# A minibinder for a dynein light chain, replacement by replacement

The target was dynein light chain roadblock-type 2-like from Tachyglossus aculeatus.

Target sequence: MTARTLRRLWFHRRVVGVMVISADGTPIKKNLLYPATVQYAKHLHHLIELAQYAVKEFNPQDALNLLRIATEKYEILVIPAKEYLLVVLQDPYD

Starting binder: SDFEEIEEEYKEFMKKFKKIMKEGLKNDPEDVIELIIIALDIMEEIEELIEETDDEDIIERLEDMLDKLNKSISALVRLLVRIKTRKSKRQ

In silico complex, binder last:
């Protein structure tokens, strides 16, 4: 079985890719089908910081739990944690 | 051997995975994320070994582990979303 065929079998499920980004925006771990996802790590880190800032401006006692971005091709979940930012790329229809 | 080390890591992951899924919404989100990271580390090791070995029986066992790890990550992500968005939080 070729590596391409194996990768297709692995990502036929709802989750298409996963990336773990450090608190400073540097990618740490990835299991990605799409090379462009690494290019977007800085943009996603900036976006989540802006979303966190907006949440704090509405209520300083609040915190961002989850950012969900729906596109025509994918759903992107951005999940902040203490030392990490988890980015999940998944099928938009579930 | 490299395969035996990967298999031991996989077995330990599956024990932690089963425990986390049993405890469900009671888990700390950081613990769920750390387990996803462990799965990604093991998958990377598996992919490297698949490229280095010609033994078809070992390749099949490694591919099965990859499939199970990928399914486990999907389940952990769904659990994490439920933890982060559960309705039982105090208002």
């Amino acid at each position: 079985m070729t590596a391409r065929t194996l990768r297709r079998l692995w990502f036929h499920r709802r989750v298409v890719g996963v990336m773990v980004i450090s608190a400073d925006g540097t990618p740490i771990k990835k299991n990605l089908l799409y090379p462009a996802t690494v290019q977007y790590a800085k943009h996603l880190h900036h976006l989540i910081e802006l979303a966190q800032y907006a949440v704090k401006e509405f209520n300083p006692q609040d915190a961002l739990n989850l950012l969900r971005i729906a596109t025509e091709k994918y759903e992107i979940l951005v999940i902040p944690a203490k030392e990490y930012l988890l980015v999940v790329l998944q099928d938009p229809y579930d | 051997s490299d395969f035996e080390e990967i298999e031991e890591e996989y077995k330990e992951f599956m024990k932690k995975f089963k425990k986390i899924m049993k405890e469900g919404l009671k888990n700390d989100p950081e613990d769920v994320i750390e387990l996803i990271i462990i799965a990604l580390d093991i998958m990377e090791e598996i992919e490297e070994l698949i490229e280095e070995t010609d033994d078809e029986d070992i390749i099949e066992r490694l591919e099965d582990m990859l499939d199970k790890l990928n399914k486990s990550i999907s389940a952990l992500v769904r659990l994490l979303v439920r933890i982060k968005t559960r309705k039982s939080k105090r208002q």

All structures and binding effects here were predicted rather than measured, and may be mistaken.

## Trial 1: I33F and D41I

In the binder's second helix, Ile33 lay against target Tyr84 and Leu86, and Asp41 formed a salt bridge with target Lys29. Against the running best, still the starting design, the pair was predicted to bind more weakly. The new phenylalanine also reached target Ala81, but the isoleucine only grazed Lys29. Losing the charge pair may have hurt, though the two effects could not be separated.

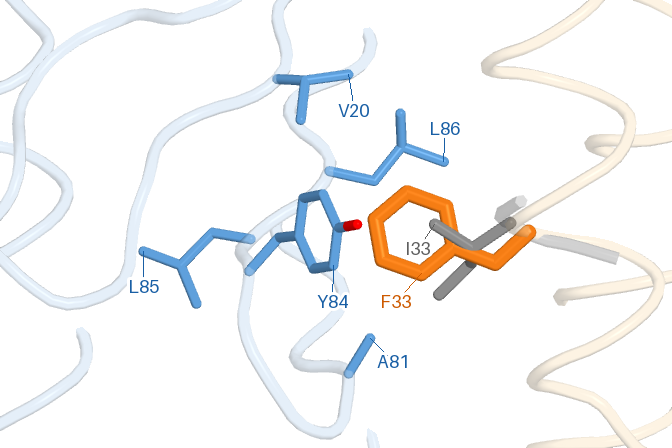
I33F near target Ala81, Tyr84 and Leu86, with the old side chain gray, the new one orange and target residues blue. Only one of the repeated predictions is pictured each time, with dashes for its possible hydrogen bonds; only those that persist from model to model count as bonds in the text.

## Trial 2: L80F

Leu80, in the binder's third helix, rested on target Ile79. The binder bearing L80F was predicted to stick less well than the running best. The ring added target Ala81 and Leu86, but binder Leu40 left target Val18, and binder Lys84 lost its backbone hydrogen bond to target Asn65. The extra bulk probably disturbed the surrounding fit.

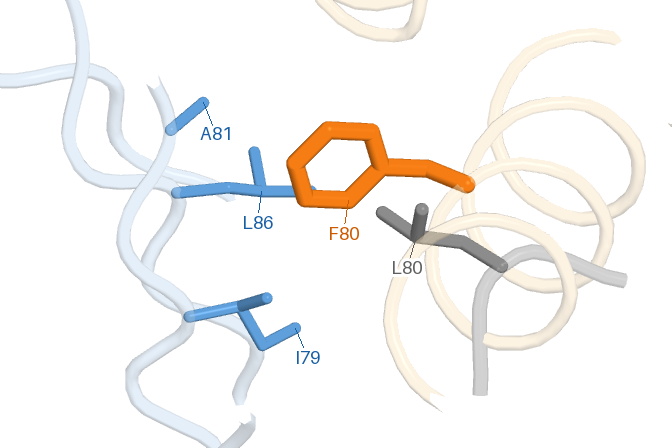
L80F with target Ile79, Ala81 and Leu86.

## Trial 3: L40F

Binder Leu40, in the second helix, touched target Val18 and Asn31. The L40F variant's predicted affinity stayed about level with the running best. Phenylalanine extended to target Lys29 and Lys30, and the binder shifted, gaining some contacts while its Glu34 stopped packing on target Tyr84. The ring was apparently accommodated without net benefit.

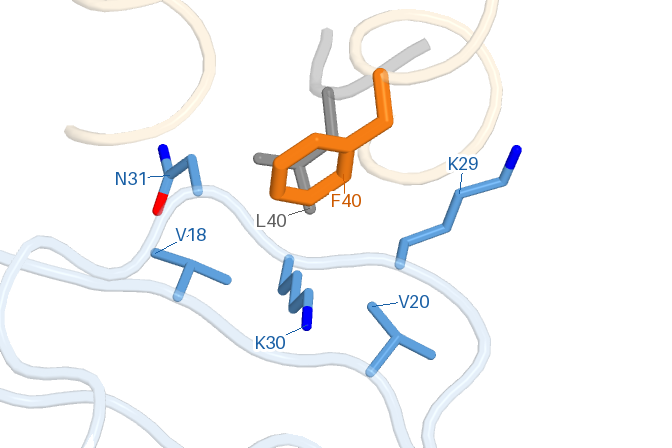
L40F among target Val18, Lys29, Lys30 and Asn31.

## Trial 4: I37Y and N70L

Binder Ile37 sat on target Val20 and Tyr84, while Asn70, in the third helix, brushed target Arg13. Swapped into the running best, these replacements left predicted binding essentially unaltered. The tyrosine kept Val20 but traded Tyr84 for target Ile28 and Lys29, and the leucine met target Leu9, Trp10 and Arg13. Gains may have offset the lost packing on Tyr84.

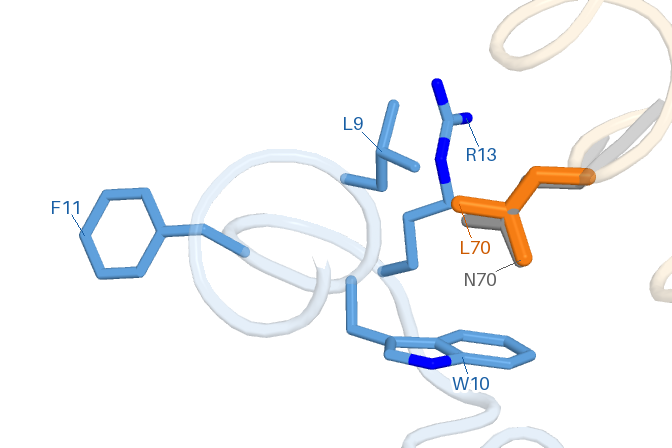
N70L beside target Leu9, Trp10 and Arg13.

## Trial 5: E34M and K84E

Binder Glu34 packed against target Tyr84 and hydrogen-bonded to it. Binder Lys84 touched target Asn65 and Ile79, with hydrogen bonds to Asn65 and the backbone of target Pro80. Compared with the running best, modelled binding was weaker. Methionine scarcely reached Tyr84, and glutamate could not donate the bond to Pro80. Either loss might have contributed.

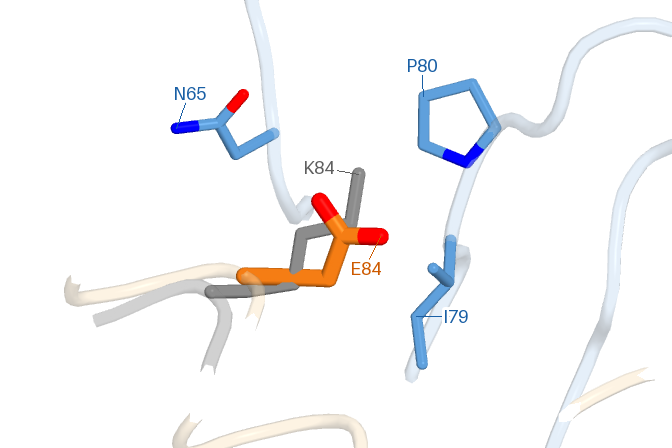
K84E with target Asn65, Ile79 and Pro80.

## Trial 6: I37W and K89R

Binder Ile37 contacted target Val20 and Tyr84, whereas Lys89, in the binder's tail, had no lasting partner. The doubly replaced binder was predicted to stick far less well than the running best. Arginine stayed free, while tryptophan met target Val20 and Lys29. The binder moved, and its Glu44 lost a salt bridge to Lys29, suggesting that the indole was too large here.

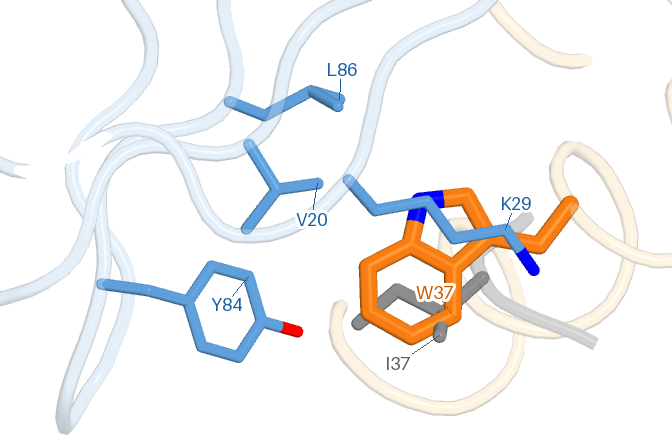
I37W among target Val20, Lys29, Tyr84 and Leu86.

## Trial 7: D67L

Asp67, in the binder's third helix, made only glancing contact with target Trp10. The D67L variant's predicted affinity rose above the running best, and it was carried forward. Leucine settled against Leu9 on the target's N-terminal helix. A nonpolar side chain probably suited this greasy patch better than a carboxylate, which is costly to strip of water.

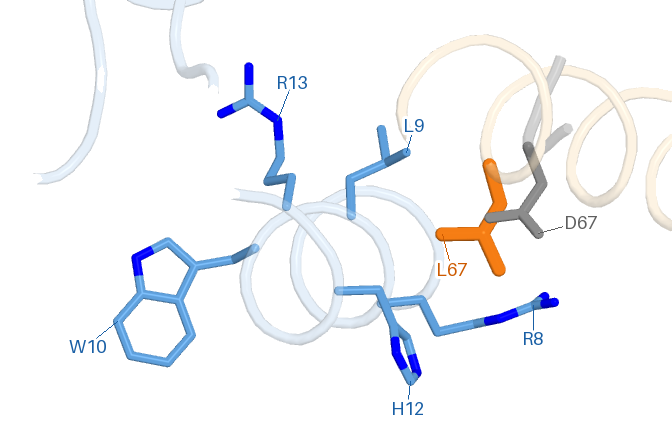
D67L near target Leu9, Trp10 and His12.

## Trial 8: E30D and L66Y

In the running best, binder Glu30 lay along target Ala81 to Tyr84, hydrogen-bonding to the backbone of Lys82 and Glu83. Binder Leu66 only skimmed target Met1 and Leu9. Together the replacements boosted predicted binding, and both were kept. The shorter aspartate bonded to the backbone of Glu83 and Tyr84, despite Glu83's nearby negative charge, and tyrosine covered target Leu9 and Arg13. Either a snugger hold on the loop or broader helix packing could have accounted for the gain.

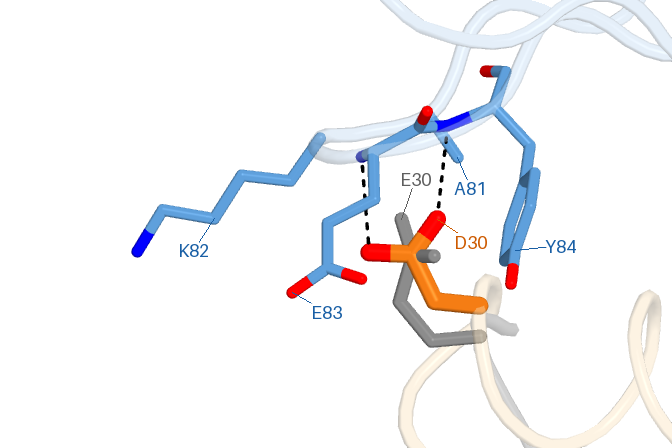
E30D against target Ala81, Lys82, Glu83 and Tyr84.

## Trial 9: E47F and I73L

Binder Glu47, in the second helix, leaned on target Leu6, and binder Ile73 on target Val15. The pair and the running best were predicted to be roughly equivalent. Phenylalanine kept Leu6 and added target Leu32, while leucine switched to target Val18. Binder Asp30 lost its bond to the target Tyr84 backbone, so contacts seemed redistributed rather than improved.

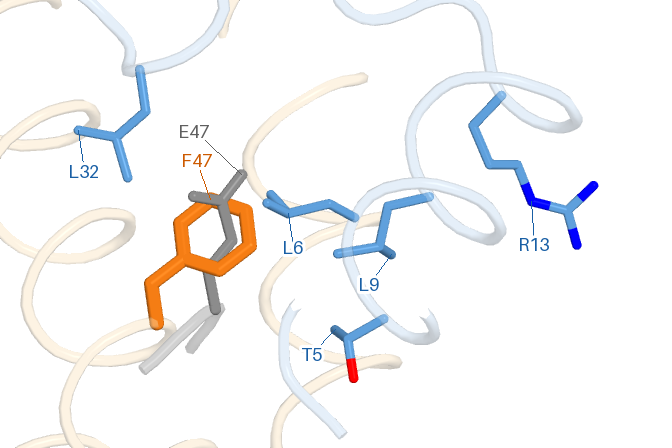
E47F near target Leu6, Leu9 and Leu32.

## Trial 10: I36K and E47D

Binder Ile36 sat just at the edge of target Val18 and Leu86, and binder Glu47 touched target Leu6. The binder bearing both replacements was predicted to stick much worse than the running best. No reliable bound arrangement emerged, leaving no contacts to interpret. A lysine facing nonpolar strand residues was a plausible cause, but the shortened acid could also have mattered.

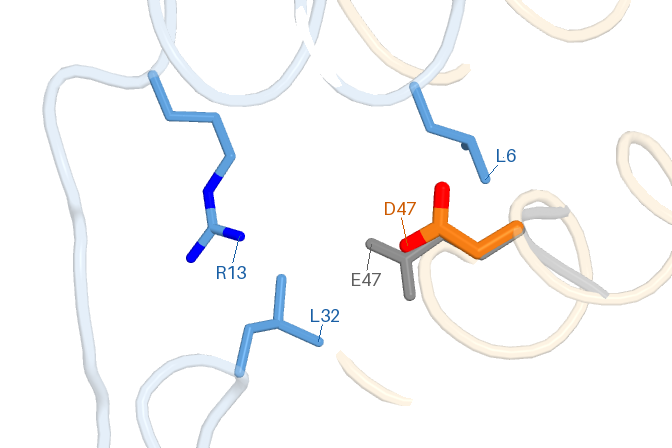
E47D near target Leu6, Arg13 and Leu32, with the variant superimposed on the earlier design's pose.

## Trial 11: E34K

Binder Glu34 both packed on and hydrogen-bonded to target Tyr84. The E34K variant's expected affinity remained close to the running best. Lysine preserved the packing and exchanged the hydrogen bond for a salt bridge with target Glu83, apparently an even trade.

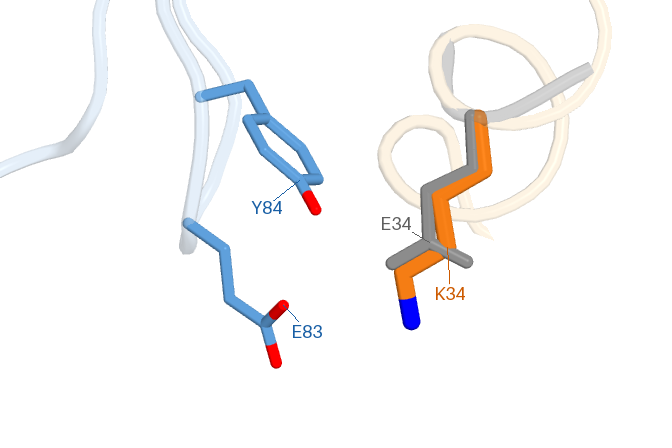
E34K with target Glu83 and Tyr84.

## Trial 12: N70G and K84A

Binder Asn70 now touched target Arg13 and bonded to the backbone of target Arg14 and Val15. Binder Lys84 still engaged target Asn65, Ile79 and Pro80. Introduced into the running best, the replacements made no clear difference to predicted binding. The binder shifted, with glycine's backbone bonding to target Trp10 and alanine retaining only Asn65. Neither original side chain seemed indispensable.

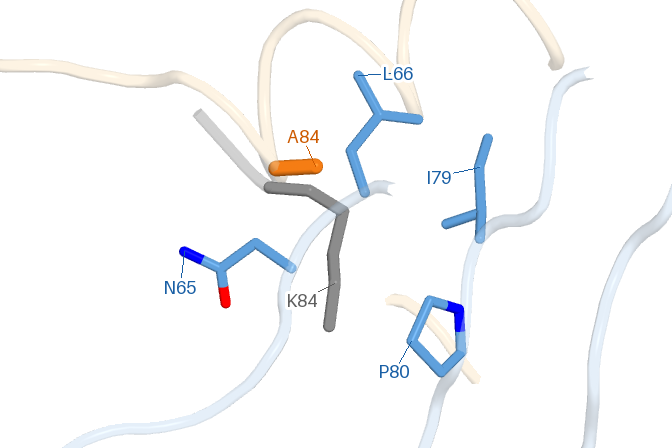
K84A near target Asn65, Ile79 and Pro80.

## Trial 13: K84A and T85E

Binder Lys84 contacted target Asn65, Ile79 and Pro80, while neighbouring Thr85 hardly reached target Leu66. Relative to the running best, predicted binding was stronger, and both replacements were carried forward. Alanine made little contact, but glutamate formed a salt bridge with target Arg68. Farther away, binder Met43 met target Arg13 and binder Glu44 bonded to target Asn31. The new charge pair was an attractive explanation, although T85E was never tried alone.

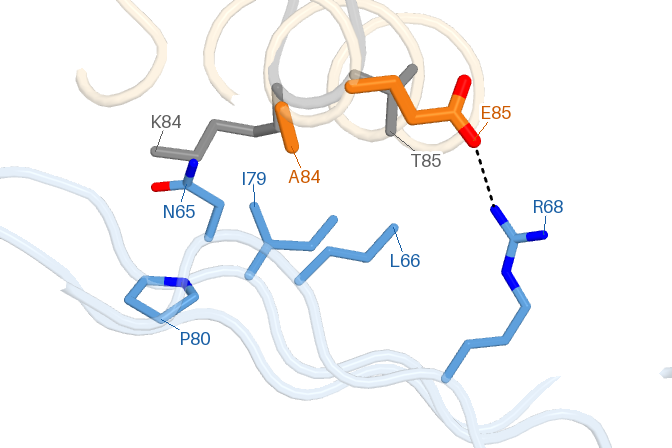
K84A and T85E near target Asn65, Leu66 and Arg68.

## Trial 14: E63V

Glu63, in the binder's third helix, lay across target Thr5 and Leu9 and paired with target Arg8. The binder bearing E63V was predicted to stick less well than the running best. Valine merely brushed target Leu6, and binder Ile50 left Thr5. The site probably needed glutamate's reach and charge.

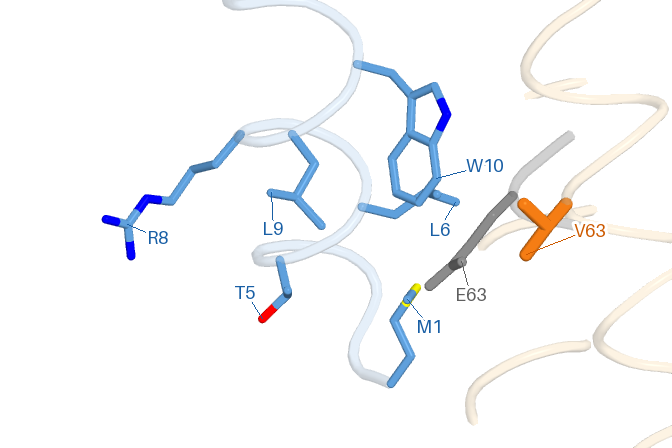
E63V beside target Thr5, Leu6, Arg8 and Leu9.

## Trial 15: D30G and E63S

Binder Asp30 held the backbone of target Glu83 and Tyr84, and binder Glu63 engaged target Thr5, Arg8 and Leu9. The variant's predicted affinity sank far below the running best. Glycine lost the backbone bonds, and serine kept only Leu9. Removing polar anchors at opposite ends of the interface probably loosened it broadly, since contacts in between also disappeared.

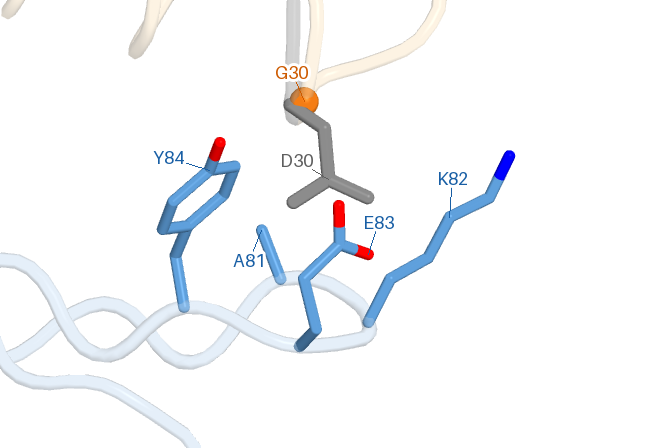
D30G by target Ala81, Lys82, Glu83 and Tyr84.

## Trial 16: D54Y and R78K

Asp54, in a binder loop, had no persistent target contact, and binder Arg78 just grazed target Asp94. Placed in the running best, the replacements left modelled binding about the same. Neither new side chain found a steady partner, consistent with both positions being peripheral.

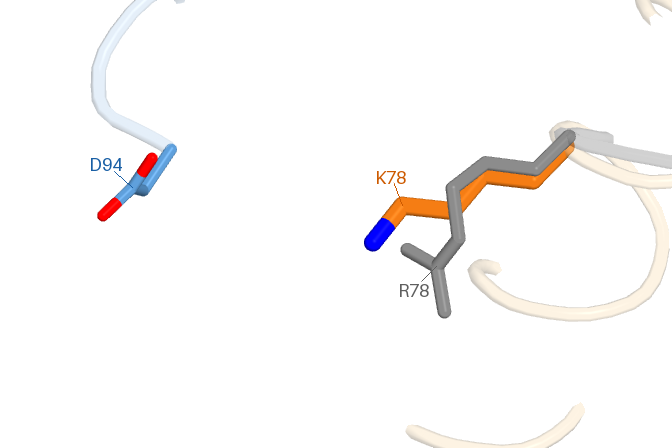
R78K and target Asp94.

## Trial 17: N70K and A84G

Binder Asn70 rested on target Arg13, and binder Ala84 lightly touched target Asn65 and Leu66. Against the running best, predicted binding was much weaker. Lysine made no steady contact, glycine barely met Asn65, and binder Met43 and Glu44 lost target Arg13 and Asn31, respectively. Repulsion from target Arg13 and Arg14, a helix loosened by glycine, or both may have been responsible.

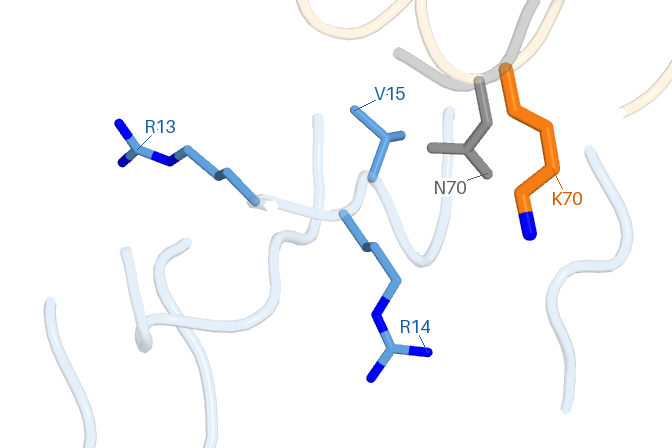
N70K near target Arg13, Arg14 and Val15.

## Trial 18: E47A

Binder Glu47 packed on target Leu6 and by now hydrogen-bonded to target Trp10. The binder bearing E47A was predicted to stick more poorly than the running best. Alanine reached neither residue, and nearby binder Met43, Glu44 and Ile50 each lost contacts. Since phenylalanine had been tolerated alongside I73L, reach probably mattered more here than charge.

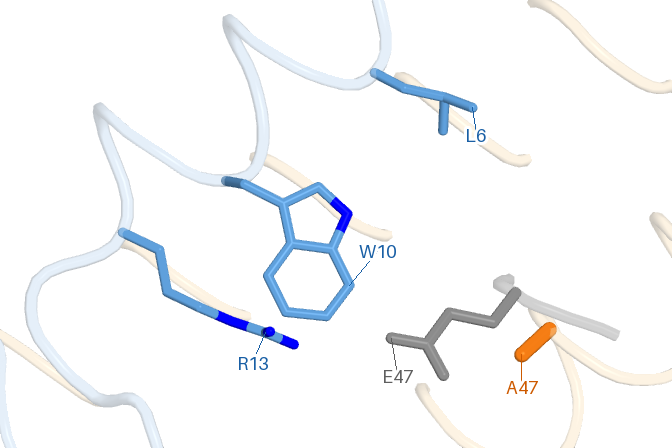
E47A with target Leu6, Trp10 and Arg13.

## Trial 19: L40Y and I50M

Binder Leu40 touched target Val18, Lys29 and Asn31, and binder Ile50 touched target Thr5. The variant's predicted affinity fell below the running best. Tyrosine lost Lys29, methionine moved to target Thr2, Leu6 and Leu9, and binder Met43 and Tyr66 both left target Arg13. Given the earlier tolerance of L40F, the added hydroxyl or the methionine seemed likelier causes than the ring itself.

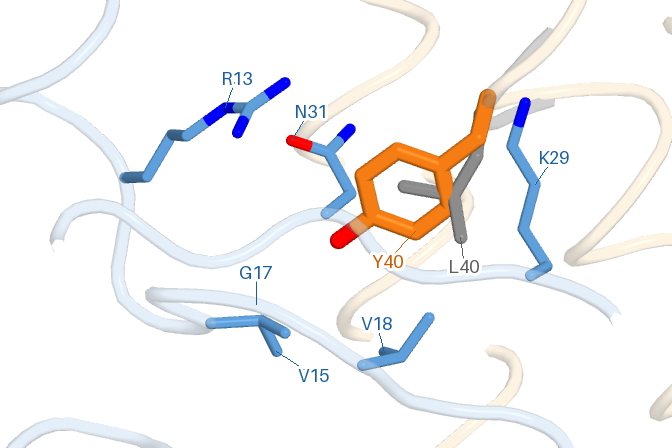
L40Y near target Val18, Lys29 and Asn31.

## The final design

The best design came from trial 13 and carried E30D, L66Y, D67L, K84A and T85E. It was predicted to bind far better than the start, with a confidently modelled interface.

Final binder: SDFEEIEEEYKEFMKKFKKIMKEGLKNDPDDVIELIIIALDIMEEIEELIEETDDEDIIERLEDMYLKLNKSISALVRLLVRIAERKSKRQ

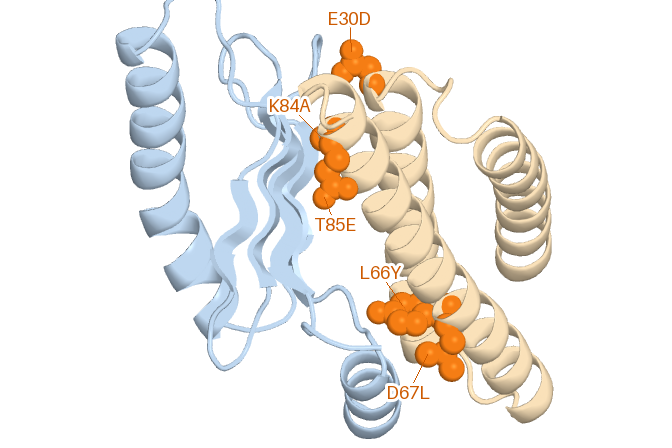
The final complex, with the target pale blue, the binder pale orange and the side chains that differ from the start as orange spheres.

## What this target wants from a binder

The predictions favored medium-sized nonpolar side chains over the target's strands: binder Ile33, Ile37, Leu40, Val77 and Leu80 covered target Val18, Val20, Ile79, Tyr84, Leu86 and Val88. Larger rings there brought no improvement. Extra packing was favored instead at the target's N-terminal helix, where binder Leu67, and probably Tyr66, helped by covering target Leu9.

Around this core, the favored design placed acidic side chains at binder positions 41 and 44 for target Lys29, 63 for target Arg8, and 85 for target Arg68. Binder Asp30 held the backbone of target Glu83 and Tyr84, and position 47 needed enough length to reach target Leu6.

The predictions argued against phenylalanine at binder position 80 and against shortening 47 or 63. Less certainly, because these came in paired replacements, they disfavored tryptophan at 37, lysine at 36 or 70, glycine at 30 or 84, and removing the acid at 41.